# Mutating a minibinder against a PadR domain

The target is the transcription regulator PadR N-terminal domain-containing protein.

Target sequence: MTFNTGAALLDAVVLAVVSKEGTYGYKITQDVRSIVEVSESTLYPVLRRLQKDSCLETYDMEFAGRNRRYYKITPNGMIRLDGYRREWKLYRKNIEHVLFGEN

Starting binder sequence: NNQDQEENEREIRRLEGELSKYQTFLAFARRRVESLFRRIQAAGGGDEELIREYEEAKQDYRDIAFFIEDIREEIRERRAAQ

Backbone model:
Amino acid sequence: MTFNTGAALLDAVVLAVVSKEGTYGYKITQDVRSIVEVSESTLYPVLRRLQKDSCLETYDMEFAGRNRRYYKITPNGMIRLDGYRREWKLYRKNIEHVLFGEN
Amino acid sequence: NNQDQEENEREIRRLEGELSKYQTFLAFARRRVESLFRRIQAAGGGDEELIREYEEAKQDYRDIAFFIEDIREEIRERRAAQ
């Protein structure tokens, strides 16, 4: 998004990234940074909040000889992501109506 | 080439800055764990809300430590590729 990213949109992007495949924290950060300009230190509070909201859960798994903390989306997280998708669809349509006009 | 090396060095410096921020997070998280441990002992070990906060604080500390190691690994990999 070329406009200022709100907290809710960042939550949605993180949930979408994790929903594709469970992965570890730095990889999530790399994937999100490919879409939105954010830092690792900005994303940690997002991951923590989504965990506390029961939208993400963690497990530890060895990769490349090192134990890493993996995140995966929960059923509650999927419900929240679906809500964000519906809200974005309406928001996008409304914004596009103003920016480009209808018809 | 020089542009690729300069970009990599710039990214390393950025990650070192992020690492410094995470090290600050870790210090605060460690202090919170230590504070909650002392409060549990002062309460005689029966305060279940305090125990739950303590377990959560320990989890936060470990999460931050995992991120630090991920960032350190990325820095090491970028330096080795120079």

Every structure and binding effect described here, however plausible, is computed rather than measured.

## Along the binder's two helices

The first candidate is D63L, and predicted binding deteriorates sharply versus the parent sequence, here the starting design. The binder's D63, on helix 2, forms a salt bridge with target R69. Leucine is similar in size but uncharged, and the variant has no reliable placement on the target, which suggests that this spot wants a polar partner.

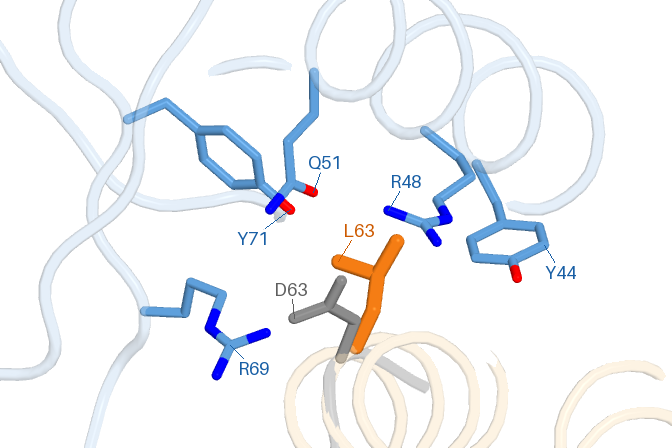
D63L beside target Y44, R69 and Y71, with the old side chain in gray, the new one in orange and target residues in blue. Each close-up shows one of several predicted models, with close polar atoms joined by dashes; the discussion ignores those that don't recur across predictions.

With R62L, one position earlier, binding is predicted to hold about level. The binder's R62 sits near the like charge of target R69. Leucine removes that pairing but finds no lasting contact of its own, while binder F67 picks up target Y26 and T29. Any repulsion apparently costs little, and the parent sequence stays unchanged.

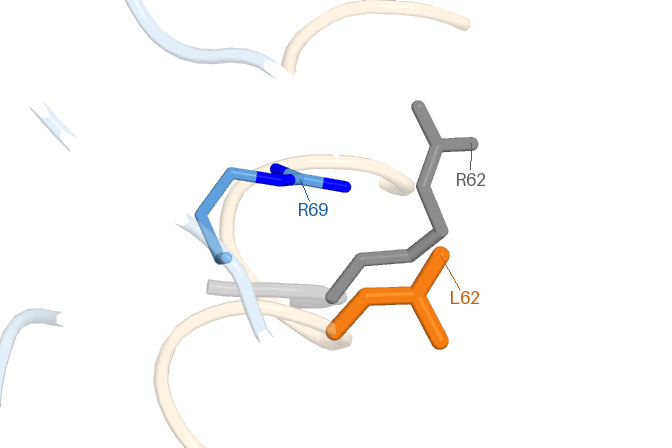
R62L with target R69.

Next, the F67I variant is predicted to bind far more weakly than the parent sequence. The binder's F67 projects from helix 2 against target G25, Y44 and L47. Isoleucine is also hydrophobic, but it is shorter and branches near the backbone, and no trustworthy complex emerges. The site probably needs the reach and flat face of the ring.

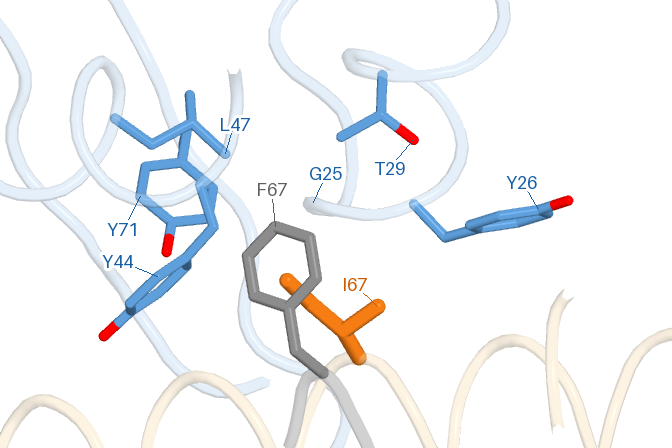
F67I among target G25, Y26, Y44 and L47.

Following E18K, on helix 1, computed affinity decreases steeply. The binder's E18 lies against target E40, an apparent charge conflict, but it also hydrogen-bonds to target S41, including its backbone. Lysine could complement the target's acid, yet it cannot accept hydrogen bonds, and the docking becomes uncertain. Those bonds seem to outweigh the nearby charge.

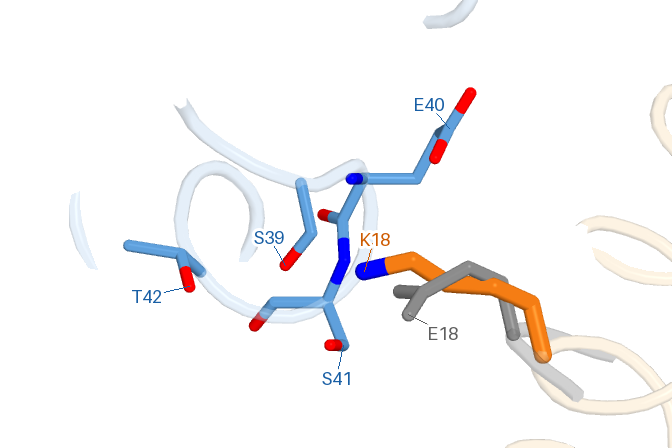
E18K near target E40 and S41, with the variant laid onto the earlier design's pose.

## Helix 2 and the target's strands

The model says F66D with D70N strengthens the interface. In the starting binder, F66 rests on target D60, N67, R68 and R69, while D70 forms salt bridges with target R66 and R68. The mutations move the acid one helical turn: binder D66 now pairs with those arginines, and N70 stays against target Y26. Target R69 also switches from binder D63 to binder D60, and D63 hydrogen-bonds to target Y71.

An acid plausibly suits this basic patch better than a phenyl ring, though neither mutation can be credited alone. This candidate becomes the parent sequence.

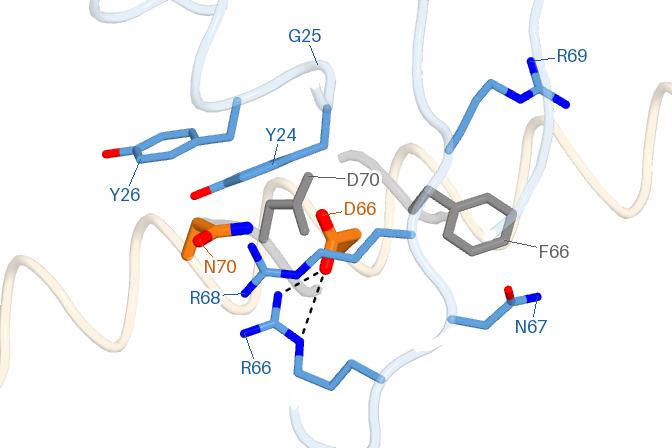
F66D and D70N with target Y26, R66, R68 and R69.

R62L on this background: predicted binding improves over the parent sequence. The binder's R62 by now has no persistent partner, whereas leucine settles against target N67. Binder D63 also nestles against target Y71 and binder I71 against target Y26, although binder E56 loses a salt bridge to target R48. The same mutation made little difference earlier, so its value seems to depend on its neighbors, perhaps because F66 no longer occupies target N67. L62 joins the parent sequence.

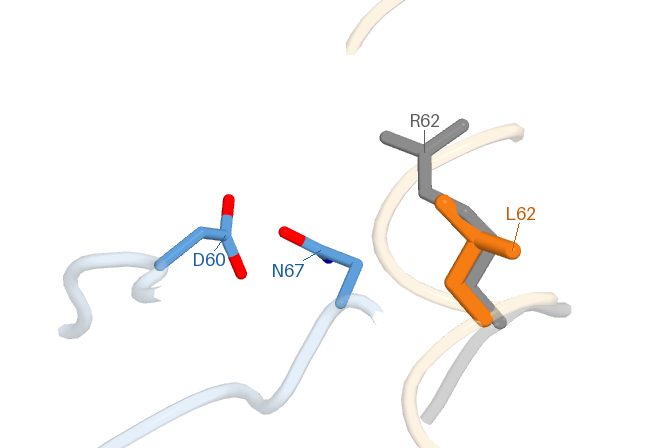
R62L beside target D60 and N67.

## Around the target's tyrosines

Binding with E11D and F67H is predicted to worsen greatly. The binder's E11, on helix 1, only grazes target R33, while its F67 is lodged among target G25, Y26, T29 and Y44. The variant yields no dependable pose. Histidine, smaller and more polar than phenylalanine, is the likelier cause given the isoleucine result, but the shortened acid may contribute.

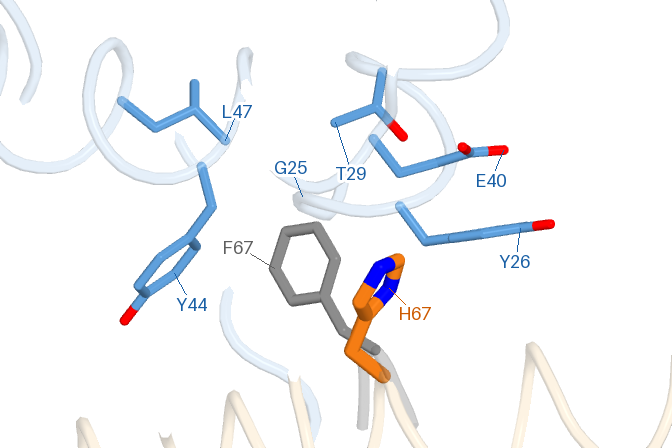
F67H among target G25, Y26, T29 and Y44, with the variant laid onto the earlier design's pose.

The variant carrying K21H and E74W is predicted to bind much more weakly than the parent sequence. On helix 1, histidine touches target S41 just as lysine did. On helix 2, E74 gives up a hydrogen bond to target Y26, and tryptophan finds no stable contact in exchange. Binder D63 also loses its packing against target Y71. These modest changes do not fully explain so large a drop.

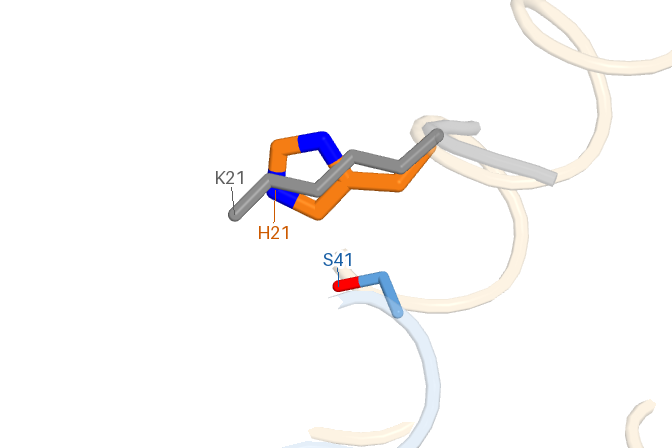
K21H next to target S41.

After D63R with N70A, predicted affinity falls far below that of the parent sequence. The binder's D63 lies against target R69 and hydrogen-bonds to target Y71, while its N70 touches target Y26 and hydrogen-bonds to target R68. The variant cannot be placed with confidence. Arginine would bring positive charge to an already basic surface, and alanine has no polar side chain, so either could be responsible.

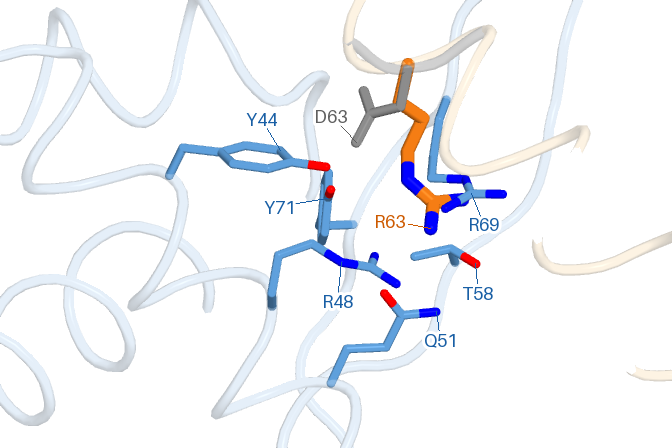
D63R near target Y44, R69 and Y71, with the variant laid onto the earlier design's pose.

## Around target E40 and the arginines

The model says E18F with I64T severely weakens the interface. In the parent sequence, E18 hydrogen-bonds to the backbone of target E40 and S41, and I64, on helix 2, leans on target Y44. Phenylalanine cannot make those bonds, and threonine offers the tyrosine less hydrophobic surface. No convincing pose results, so the two effects cannot be separated.

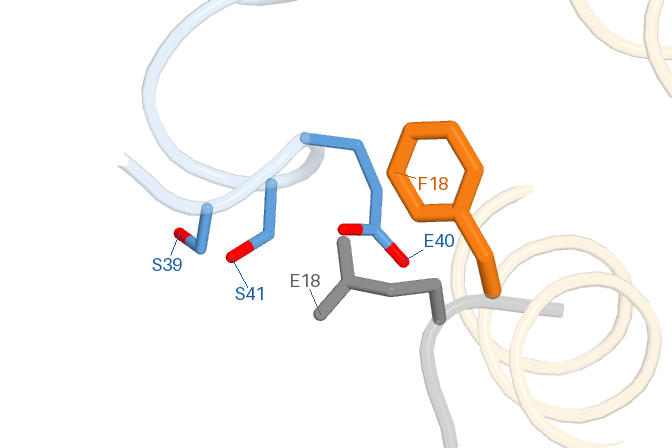
E18F beside target S39, E40 and S41.

R14E with E18I: predicted binding deteriorates steeply versus the parent sequence. The binder's R14, on helix 1, forms a salt bridge with target E40 despite lying near target R33. Glutamate would turn that attraction into repulsion, while isoleucine removes the hydrogen-bonding group at binder position 18. The pose is again unreliable, perhaps because helix 1 loses both polar anchors at once.

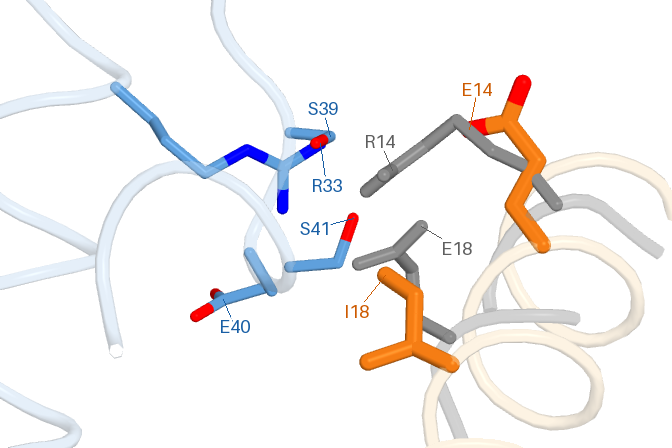
R14E and E18I with target R33, E40 and S41.

With E56T and N70E, both on helix 2, binding is expected to worsen substantially. The binder's E56 only brushes target R69, and threonine keeps no regular contact. Replacing N70, glutamate reaches target Y24 as well as Y26 and forms salt bridges with target R66 and R68.

Elsewhere, however, binder D60 loses target R69, binder L62 leaves target N67, and binder R32 approaches the like charge of target R48. With D66 already serving the same arginines, a second acid may add little while disturbing the fit, although E56T could share the blame.

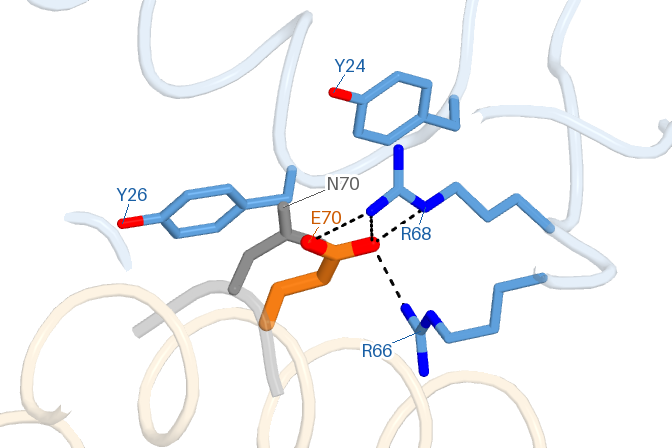
N70E with target Y24, Y26, R66 and R68.

## Helix 1 against target S41 and Y44

The variant with Y22F and F25W is predicted to bind more tightly than the parent sequence. Binder F22 keeps the tyrosine's contacts with target E40, S41 and Y44, giving up the hydrogen bond to the E40 backbone. Binder W25 retains the phenylalanine's contacts with target S41 and Y44 and extends to target P45.

Proline is a good partner for an aromatic face, so the larger ring is a plausible source of the gain, but the mutations are only tested together. Both pass into the parent sequence.

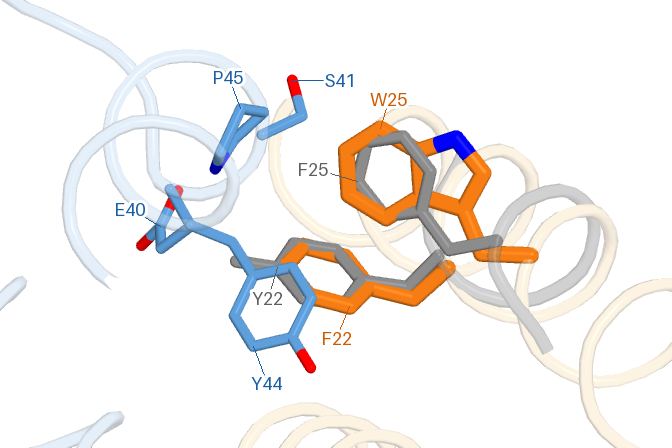
Y22F and F25W against target E40, S41, Y44 and P45.

Following E18F with K21N, modelled affinity decreases sharply. Binder F18 rests on target S39 and S41, but the glutamate's hydrogen bonds are gone. Binder N21 keeps the lysine's contact with target S41 and adds a hydrogen bond to it, while binder L62 slips off target N67. Neither the ring nor the new bond appears to replace what E18 provides.

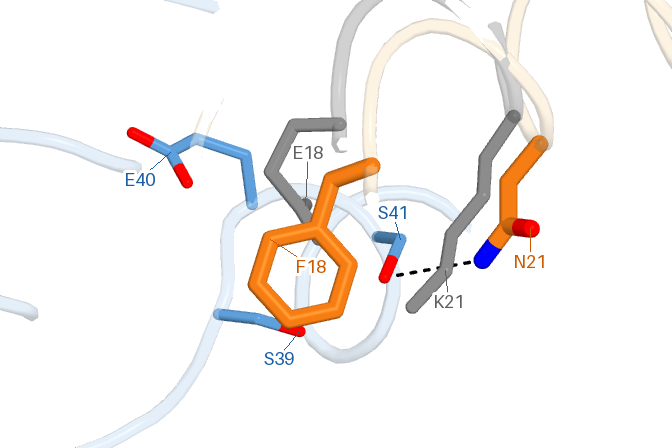
E18F and K21N beside target S39, E40 and S41.

## The flanks and center of the interface

The model says Q59S with E74L, both on helix 2, weakens the interface. The binder's Q59 touches target D60 and hydrogen-bonds to target N67; serine instead bonds to target R48 and, through backbone, to target R69. Leucine lies against target Y26, which E74 hardly reached. Other hydrogen bonds appear, but binder D60 loses its salt bridge to target R69, and binder L62 and K21 lose their contacts. The rearrangement seems to cost more than it returns.

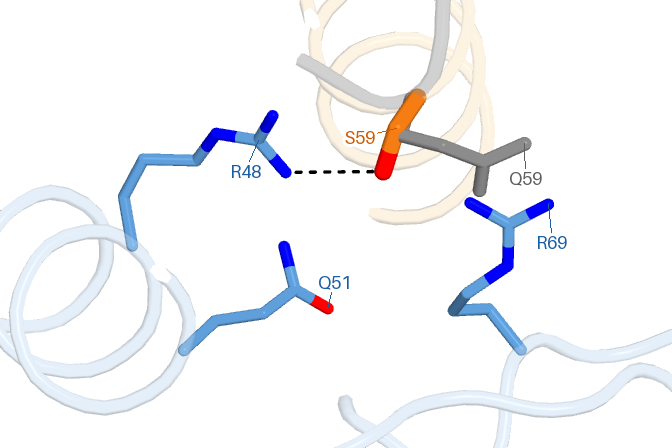
Q59S near target R48 and R69, with the old binder laid onto the new pose.

N70G: predicted binding deteriorates versus the parent sequence. The binder's N70 sits against target Y26, whereas glycine only skims that ring and target R66. Binder E74 gains a hydrogen bond to target Y26 but also nears the like charge of target E40. Lost packing is a likely cause, and glycine may also loosen the helix.

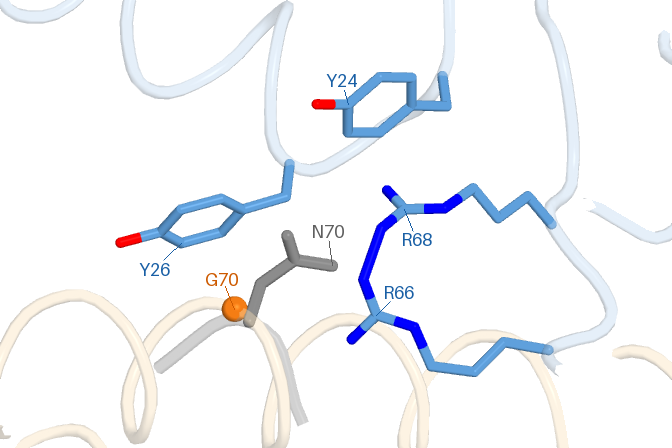
N70G with target Y24, Y26, R66 and R68.

Binding with D66F and N70D, which restore the starting residues, is predicted to worsen. Binder F66 again spreads over target D60, N67, R68 and R69, and D70 takes back the salt bridges to target R66 and R68. Binder L62 loses target N67, and target R69 returns from binder D60 to binder D63. This mirrors the forward swap and supports placing the acid at 66 with an amide at 70.

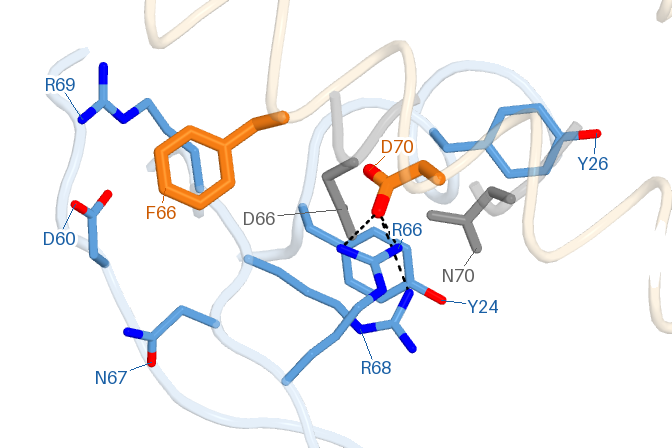
D66F and N70D with target Y26, R66, N67, R68 and R69.

The variant with E18T and I64S is predicted to bind more weakly than the parent sequence. Binder T18 touches target E40 but makes none of the glutamate's hydrogen bonds, and binder S64 loses the isoleucine's contact with target Y44. Binder D60 also parts from target R69. Both replacements are probably too short for their partners, though their separate costs are unknown.

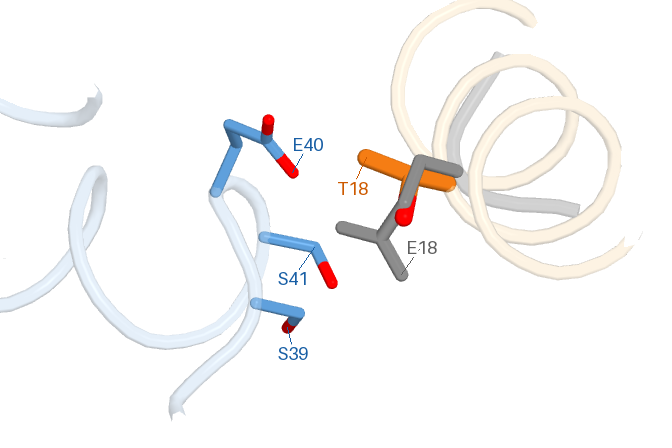
E18T beside target S39, E40 and S41.

## What the target wants

The best design carries Y22F, F25W, R62L, F66D and D70N. Its interface is modelled with confidence, and it is predicted to bind far better than the starting design.

Final binder sequence: NNQDQEENEREIRRLEGELSKFQTWLAFARRRVESLFRRIQAAGGGDEELIREYEEAKQDYLDIADFIENIREEIRERRAAQ

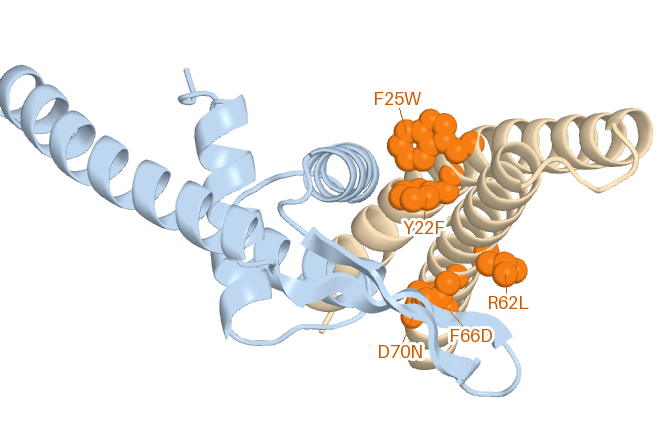
The final complex, with the target in pale blue, the binder in pale orange and side chains that differ from the start as orange spheres.

On helix 1, the predictions favor E18 for hydrogen bonding at target E40 and S41; every candidate that replaces it fares worse. They also favor F22 and W25 together, covering target E40, S41, Y44 and P45. Binder R14 pairs with target E40, although its contribution is never isolated.

On helix 2, they favor phenylalanine at 67, among target G25, Y26, T29 and Y44, with the hydrophobic I64 alongside. The target's arginines are met by well-placed acids: binder D60 faces target R48 and R69, and binder D66 faces target R66 and R68. Binder D63 lies against target R69 and hydrogen-bonds to target Y44 and Y71. An asparagine at 70 suits target Y26, and leucine at 62 helps once D66 and N70 are present.

The predictions argue against leucine at binder position 63, isoleucine at 67, glycine at 70, and lysine at 18 simply to match the neighboring target acid. They also caution against trusting a new salt bridge or hydrogen bond when it comes at the expense of established contacts.